# Nanobody substitutions against peptide-methionine (R)-S-oxide reductase

The nanobody covers a surface of peptide-methionine (R)-S-oxide reductase made mostly of loops and strands. One target loop presents two phenylalanines and a methionine to the binder's framework, CDR2 and CDR3. A tryptophan and nearby strands receive CDR3, an arginine meets CDR1, and an aspartate faces CDR2.

Target sequence: MNKEIYKNNWEKGVYKCSKCKHPLFKSDDKFDSGTRWPSFRKSVKEGVATKQDTSFFMVRTELLCKKCKQHLGHVFDDGKIVGDKHPEAGKRFCILSSALKFESKGGKSGKK

Starting nanobody: EVQLVESGGGLVKPGGSLRLSCAASGFALSYYDNAWFRQAPGKEREFVSAIELNGRTYYADSVKGRFTISRDNAKNSLYLQMNSLRAEDTAVYYCAAIDDPAGSPGISYWGQGTLVTVSS

The two are predicted to dock like this:
């Protein structure tokens, strides 16, 4: 079973593309969706690209790393339904942990 | 060790109803999107209905209004209520589990199928 190592990671920092290290998501935008995958309410500006995925008549929006085009996951519009309580709740970026590399803020940032 | 097992297929007359069940073992259905597909003789497998892990449902146009998908998390089971059946609904019906983040085609598991025959 592939481990979803970032599902329960709540440390402050940045999630980067596992292949090219392009910044993708910030810890501040992560929320608990009740799923087995890490979920974010938004991406970093210019972090991801989208492509429509109509497999099996389900209309899903595929997420790709903007820089290297690695498949990241899909984005859904169900953030509030699955339990995001944040004022900006709306989107659920559902991401494979294997597509991410977490960089803790405590390493270099002047903010904890 | 992962299995999806469909049941409830059979012979039914036009205008009749059937309820299909799909029992999952080795994983929790509630962690996936779940779907029904069907394959009629001589045709490609086609989408029938889906339910997302958030509860949103989808139906192929040919079954909308007649079929209802549902899920019982306590029983780890997916259902398809089929009403007003027609001859063209005759097919082997398959249930499937779909990963939300996985790339296309994104189906992690298929069942073995259950035959539905609609005939006078």
């Amino acid at each position: 079973m592939n481990k979803e190592i970032y599902k329960n990671n709540w440390e402050k920092g940045v999630y980067k593309c596992s292949k090219c290290k392009h910044p993708l998501f910030k810890s501040d935008d992560k929320f608990d969706s009740g799923t087995r995958w890490p979920s974010f309410r938004k991406s970093v500006k210019e972090g991801v690209a989208t492509k429509q995925d109509t497999s099996f008549f389900m209309v899903r929006t595929e997420l790709l790393c903007k820089k290297c085009k690695q498949h990241l996951g899909h984005v859904f519009d169900d953030g509030k339904i699955v339990g995001d309580k944040h004022p900006e709740a709306g989107k659920r970026f559902c991401i494979l942990s294997s597509a991410l590399k977490f960089e803790s803020k405590g390493g270099k940032s002047g903010k904890k | 060790e992962v299995q999806l097992v469909e049941s409830g297929g059979g012979l039914v007359k036009p205008g009749g109803s059937l309820r299909l069940s799909c029992a999952a073992s080795g994983f929790a259905l509630s962690y996936y999107d779940n779907a029904w597909f069907r394959q009629a003789p001589g045709k490609e497998r086609e989408f029938v209905s889906a339910i997302e892990l958030n509860g949103r449902t989808y139906y192929a146009d040919s079954v909308k209004g007649r079929f209802t998908i549902s899920r019982d998390n306590a029983k780890n089971s997916l259902y398809l209520q089929m009403n007003s059946l027609r001859a063209e609904d005759t097919a082997v019906y398959y249930c499937a589990a779909i990963d939300d983040p996985a790339g296309s085609p994104g189906i992690s598991y298929w069942g073995q199928g259950t035959l539905v025959t609609v005939s006078s």

All structures and outcomes here are computed rather than measured, with each effect resting on how a structure prediction model rates the interface. Numbering is sequential along each chain and follows no antibody scheme. Every substitution is in the binder, and each design is built on and compared with the reference, the best design so far.

## P101→T

In CDR3, P101 rests against target W37, C94, I95 and L96, and its backbone hydrogen-bonds to H71. Threonine reduces predicted binding. The model cannot place this variant reliably, so its contacts are unknown. Proline probably supplies both a nonpolar surface and a fixed bend suited to this site.

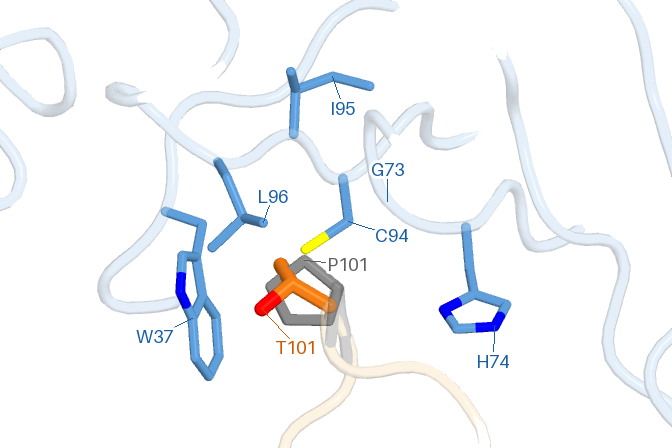
P101→T near target W37, C94, I95 and L96, with the old side chain gray, the new one orange and target residues blue. Only one of the repeated predictions is pictured each time, with dashes for its possible hydrogen bonds; the text goes by what most predictions agree on, which may be fewer bonds.

## N54→D

N54 in CDR2 lies against target D78 and hydrogen-bonds to it. The aspartate design ranks lower. No dependable pose emerges, but replacing a hydrogen-bond donor with a negative charge beside another carboxylate plausibly causes repulsion.

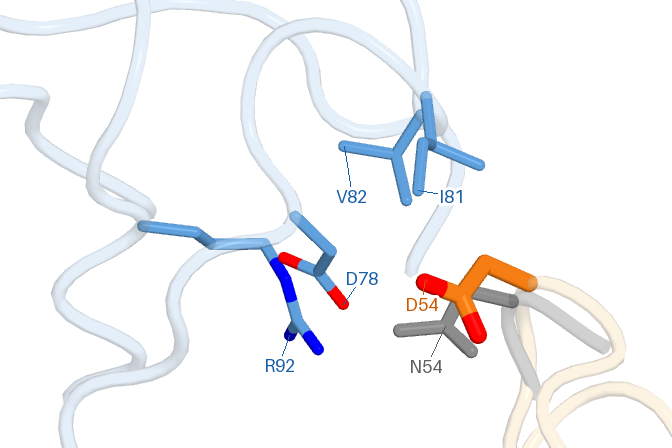
N54→D laid onto the earlier pose, with target D78, I81, V82 and R92.

## P105→G

P105 in CDR3 sits against target F56. With glycine, computed binding goes up, and this design becomes the reference. G105 only grazes target S55 and F56, so added contact does not explain the gain. A freer backbone may let the loop settle better.

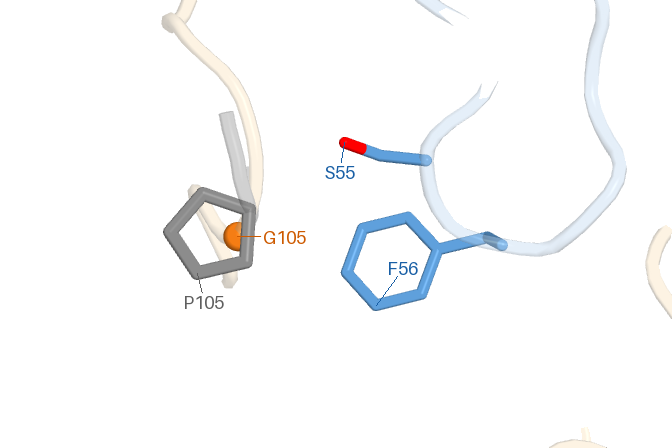
P105→G beside target S55 and F56.

## D99→W

D99 in CDR3 contacts target W37 and makes a backbone hydrogen bond to R60. The tryptophan design comes out far behind in the prediction. Its placement is uncertain; the large ring may not fit where the loop approaches the target.

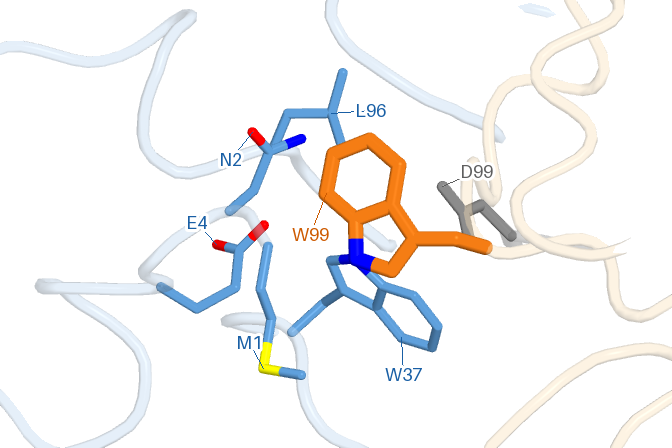
D99→W with target W37 and L96 among the residues drawn.

## G103→P/S104→G

In CDR3, the G103 backbone hydrogen-bonds to target H71, while S104 just brushes target D53 and S55. Predicted binding is improved, and both substitutions carry forward. P103 now leans on target H71, and the G104 backbone hydrogen-bonds to target R60. Proline followed by glycine often favors a turn, which could help here, though neither substitution can be credited alone.

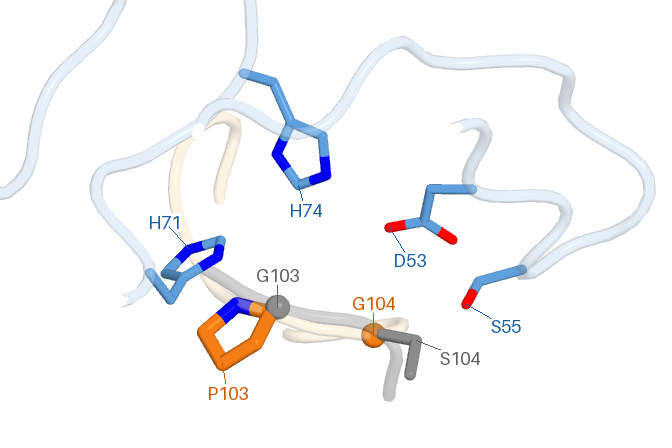
G103→P/S104→G with target D53, S55, H71 and H74.

## L53→F

L53 in CDR2 lies against target D78. Phenylalanine makes a poorer predicted binder. The ring reaches target T35, V82 and R92, but binder Y31 loses target G34 and binder I98 loses target M58. Accommodating the larger side chain seems to cost contacts elsewhere.

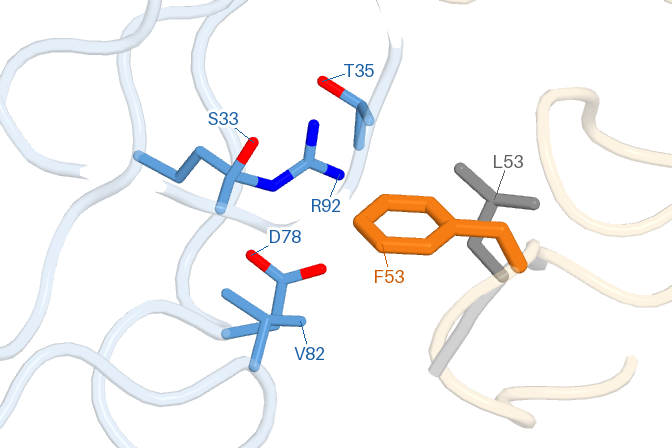
L53→F with target T35, D78, V82 and R92, the old binder laid onto the new pose.

## N54→S

In the current reference, N54 makes only marginal contact with target I81. Serine ranks higher and is kept. S54 skims target D78 and I81, binder L53 gains target V82, and binder D100 loses its salt bridge to target R92. A small neutral residue may let CDR2 approach the target helix without the repulsion suspected for aspartate.

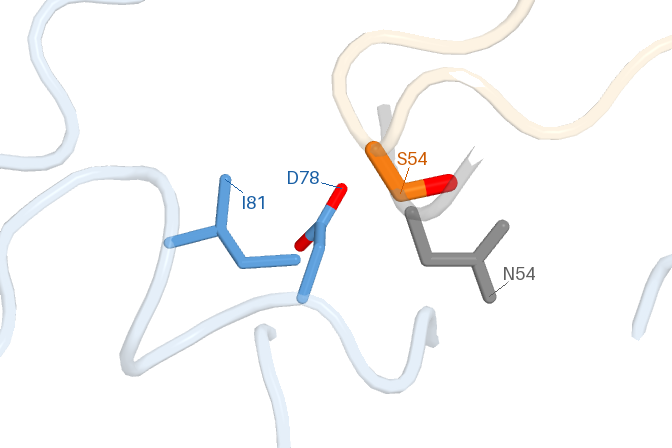
N54→S beside target D78 and I81.

## E52→R/I98→F

E52 in CDR2 and I98 in CDR3 both touch target M58. Computed binding goes down with this pair. Both new residues keep that contact, R52 adds a hydrogen bond to the backbone of target V59, and F98 reaches target F56. Binder D100 regains its salt bridge, while binder Y32 loses its contact with target R36. The contacts do not clearly explain the decline or show which substitution causes it.

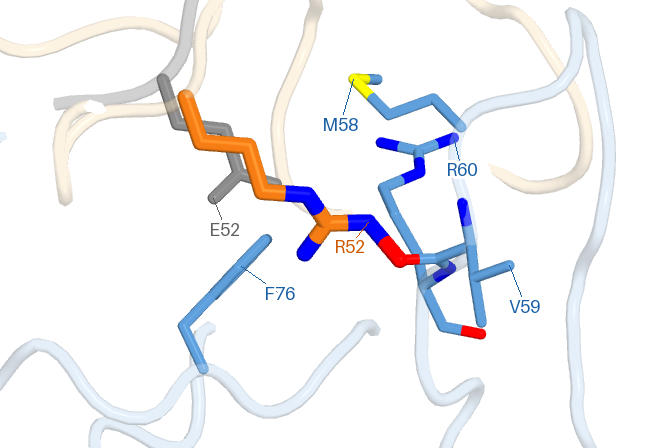
E52→R with target M58, V59, R60 and F76.

## L53→I/D100→S

L53 contacts target V82. D100 in CDR3 sits against target W37 and F76, with a backbone hydrogen bond to H74. The pair comes out ahead in the prediction and enters the reference. I53 touches both target D78 and V82, S100 keeps the aspartate's contacts, and binder Y109 gains a hydrogen bond to target R36. A closer CDR2 fit or the removal of a poorly paired charge could be responsible.

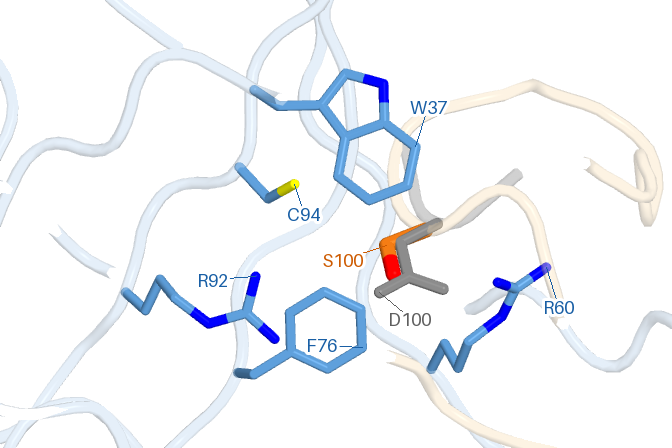
D100→S with target W37, R60, F76, R92 and C94.

## Y32→R/I98→V

Y32 in CDR1 lies against target R36 and W37, and I98 spans target F56 and M58. Predicted binding is sharply reduced. R32 loses target W37 and puts a positive charge beside target R36, while V98 no longer reaches target M58. Binder D99 gains target W37, but binder I53 loses target V82. Repulsion and lost nonpolar contact may both contribute.

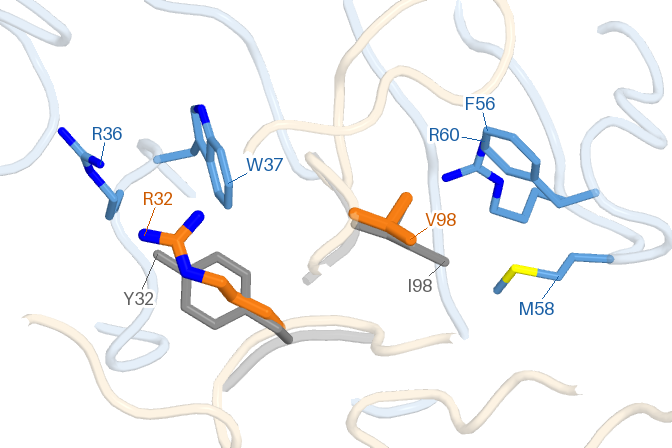
Y32→R/I98→V with target R36, W37, F56 and M58.

## Y31→D

Y31 in CDR1 covers target G34 and T35. The aspartate design ranks far lower. D31 hardly reaches either residue, and binder I53 loses target V82. This stretch of target loop apparently suits a broad ring better than a short, charged group that is costly to remove from water.

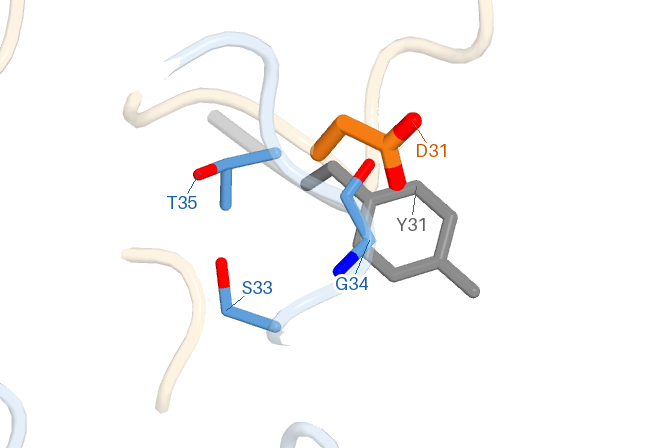
Y31→D beside target S33, G34 and T35.

## P101→I/G105→W

P101 still nestles among target W37, C94, I95 and L96, its backbone bonded to H71. G105 lightly touches target S55, F56 and R60. This design is a much poorer predicted binder. It has no reliable pose to inspect. Losing the proline bend or adding bulk in place of glycine could each distort CDR3.

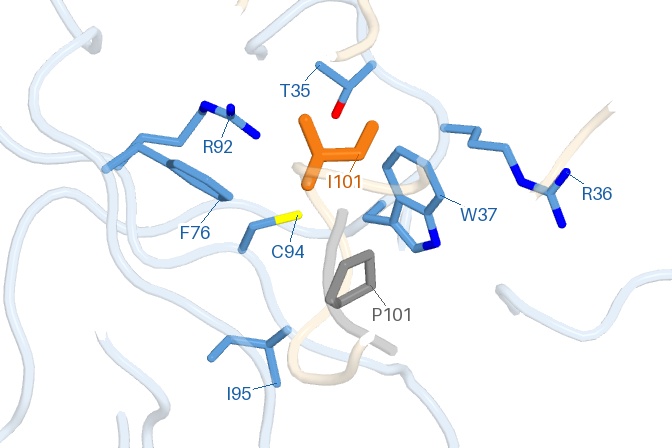
P101→I laid onto the earlier pose, with target W37, F76, C94 and I95.

## P101→M/A102→H

P101 holds the same site beside target W37, and its neighbor A102 sits at the fringe of target R60, H71 and H74. Computed binding goes down steeply. The model again settles on no trustworthy arrangement, as with every replacement of P101. That pattern suggests the proline shapes the loop, although H102 may add crowding of its own.

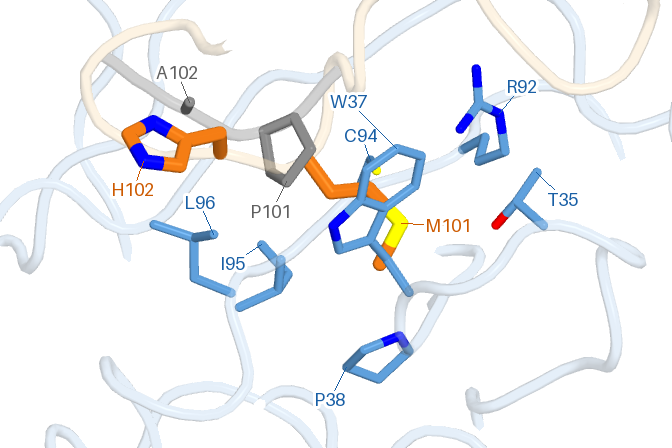
P101→M/A102→H laid onto the earlier pose, with target W37, C94, I95 and L96.

## S100→E/I107→A

S100 contacts target W37 and F76 and bonds through its backbone to H74. I107 in CDR3 rests on target F56. The pair falls far behind in the prediction. E100 keeps the serine's contacts and adds a salt bridge to target R92 and a backbone hydrogen bond to R60, while A107 makes no stable contact. Among other shifts, binder D33 pairs with target R60, but binder E52 and I53 lose target M58 and V82, respectively. The new charge pairs apparently fail to offset the lost packing.

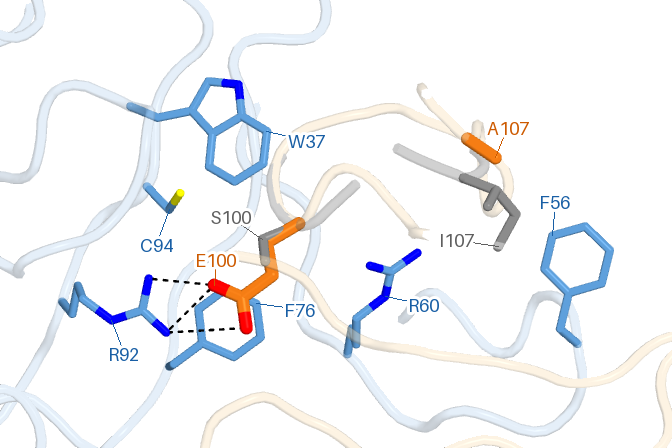
S100→E/I107→A with target W37, F56, R60, F76 and R92.

## I53→T

I53 lies against target D78 and V82. Threonine greatly reduces predicted binding. T53 touches target T35 instead. Binder Y31 and Y32 gain hydrogen bonds to target R36 as binder Y109 loses its own, and the contacts of Y31 with target G34 and I98 with target M58 disappear. Threonine is branched like isoleucine, so nonpolar bulk probably matters more than branching alone.

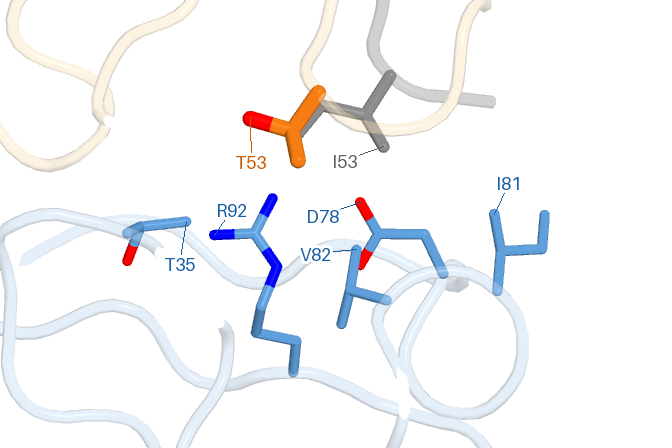
I53→T with target T35, D78, I81 and V82.

## I53→F/S100→N

I53 touches target D78 and V82, and S100 touches target W37, F76 and H74. The design ranks much lower. F53 retains only target V82, and N100 keeps target W37 and the backbone bond to H74 but loses F76. Binder F47 also leaves target F56. Both replacements may be too large, though only phenylalanine has also been tested alone.

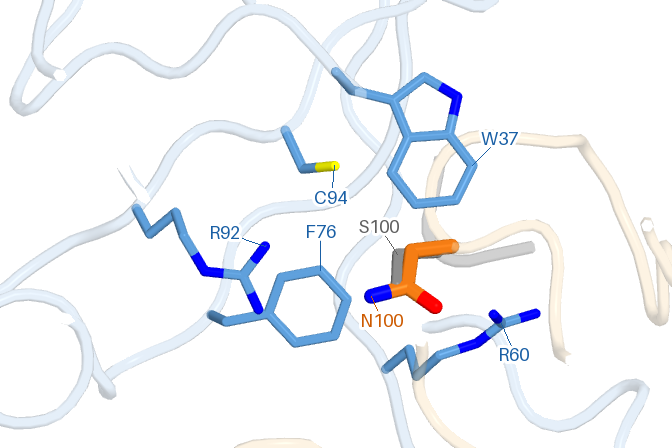
S100→N with target W37, R60, F76 and R92.

## I98→N

I98 bridges target F56 and M58. Asparagine gives a far poorer predicted binder. N98 keeps only F56, and binder F47 and I53 lose target F56 and V82, respectively. New hydrogen bonds link binder D99 to target W37 and the S100 backbone to target R60. A polar amide likely suits this hydrophobic patch too poorly for those bonds to compensate.

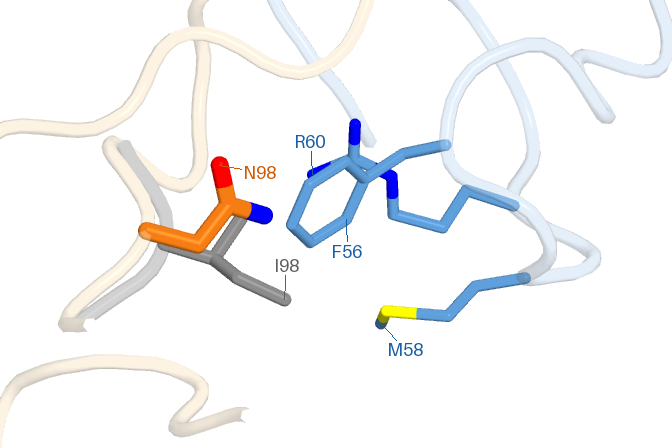
I98→N with target F56, M58 and R60.

## A102→L/Y109→E

In CDR3, A102 makes glancing contact with target R60, H71 and H74, and Y109 hydrogen-bonds to target R36. Computed binding drops by a wide margin. L102 reaches target L96 and binder D99 gains target W37, but E109 finds no lasting partner, despite a charge opposite to that of R36. Loss of the tyrosine, crowding by leucine or both could explain the result.

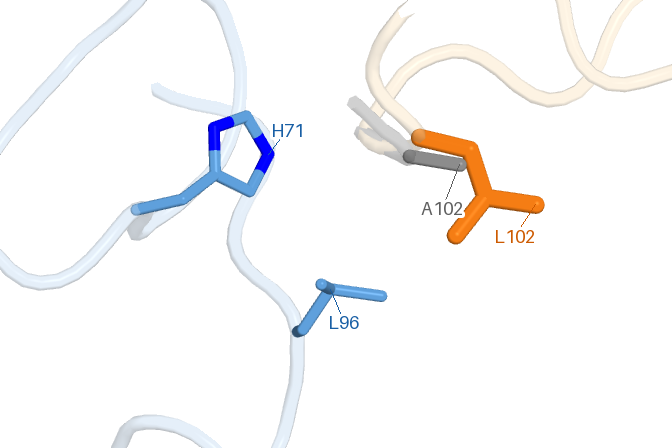
A102→L beside target H71 and L96.

## The final design

The best design overall is the reference reached with L53→I/D100→S. It carries L53→I/N54→S/D100→S/G103→P/S104→G/P105→G, ranks far higher than the starting nanobody and has a confidently predicted interface.

Final sequence: EVQLVESGGGLVKPGGSLRLSCAASGFALSYYDNAWFRQAPGKEREFVSAIEISGRTYYADSVKGRFTISRDNAKNSLYLQMNSLRAEDTAVYYCAAIDSPAPGGGISYWGQGTLVTVSS

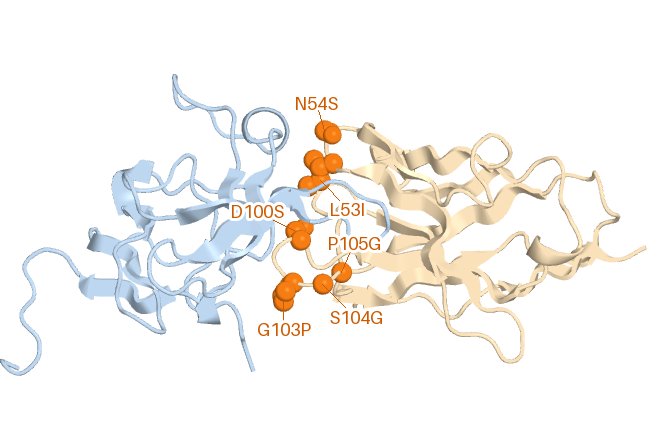
The final complex, with the target pale blue, the binder pale orange and side chains that differ from the start as orange spheres.

## What this target wants from a binder

The predictions favor hydrophobic cover for target F56, F57 and M58, supplied mainly by binder F37, F47, Y58, I98 and I107. Around target W37, they favor proline at binder position 101 and serine at 100, although the serine is never tested alone. Farther along CDR3, the P103 and G104 pair and G105 are preferred, probably for loop shape.

In CDR2, the predictions favor a medium aliphatic side chain at 53 against target D78 and V82, with a small neutral one at 54. Binder Y31, Y32 and Y109 engage the target loop from G34 to W37, and the evidence is clearest for keeping Y31.

The computed results argue against acidic residues at binder positions 31 and 54, polar residues at 53 and 98, and large rings at 53 and 99. A positive charge beside target R36 is also suspect. Extra salt bridges and hydrogen bonds do not rescue the designs that give up nonpolar contacts.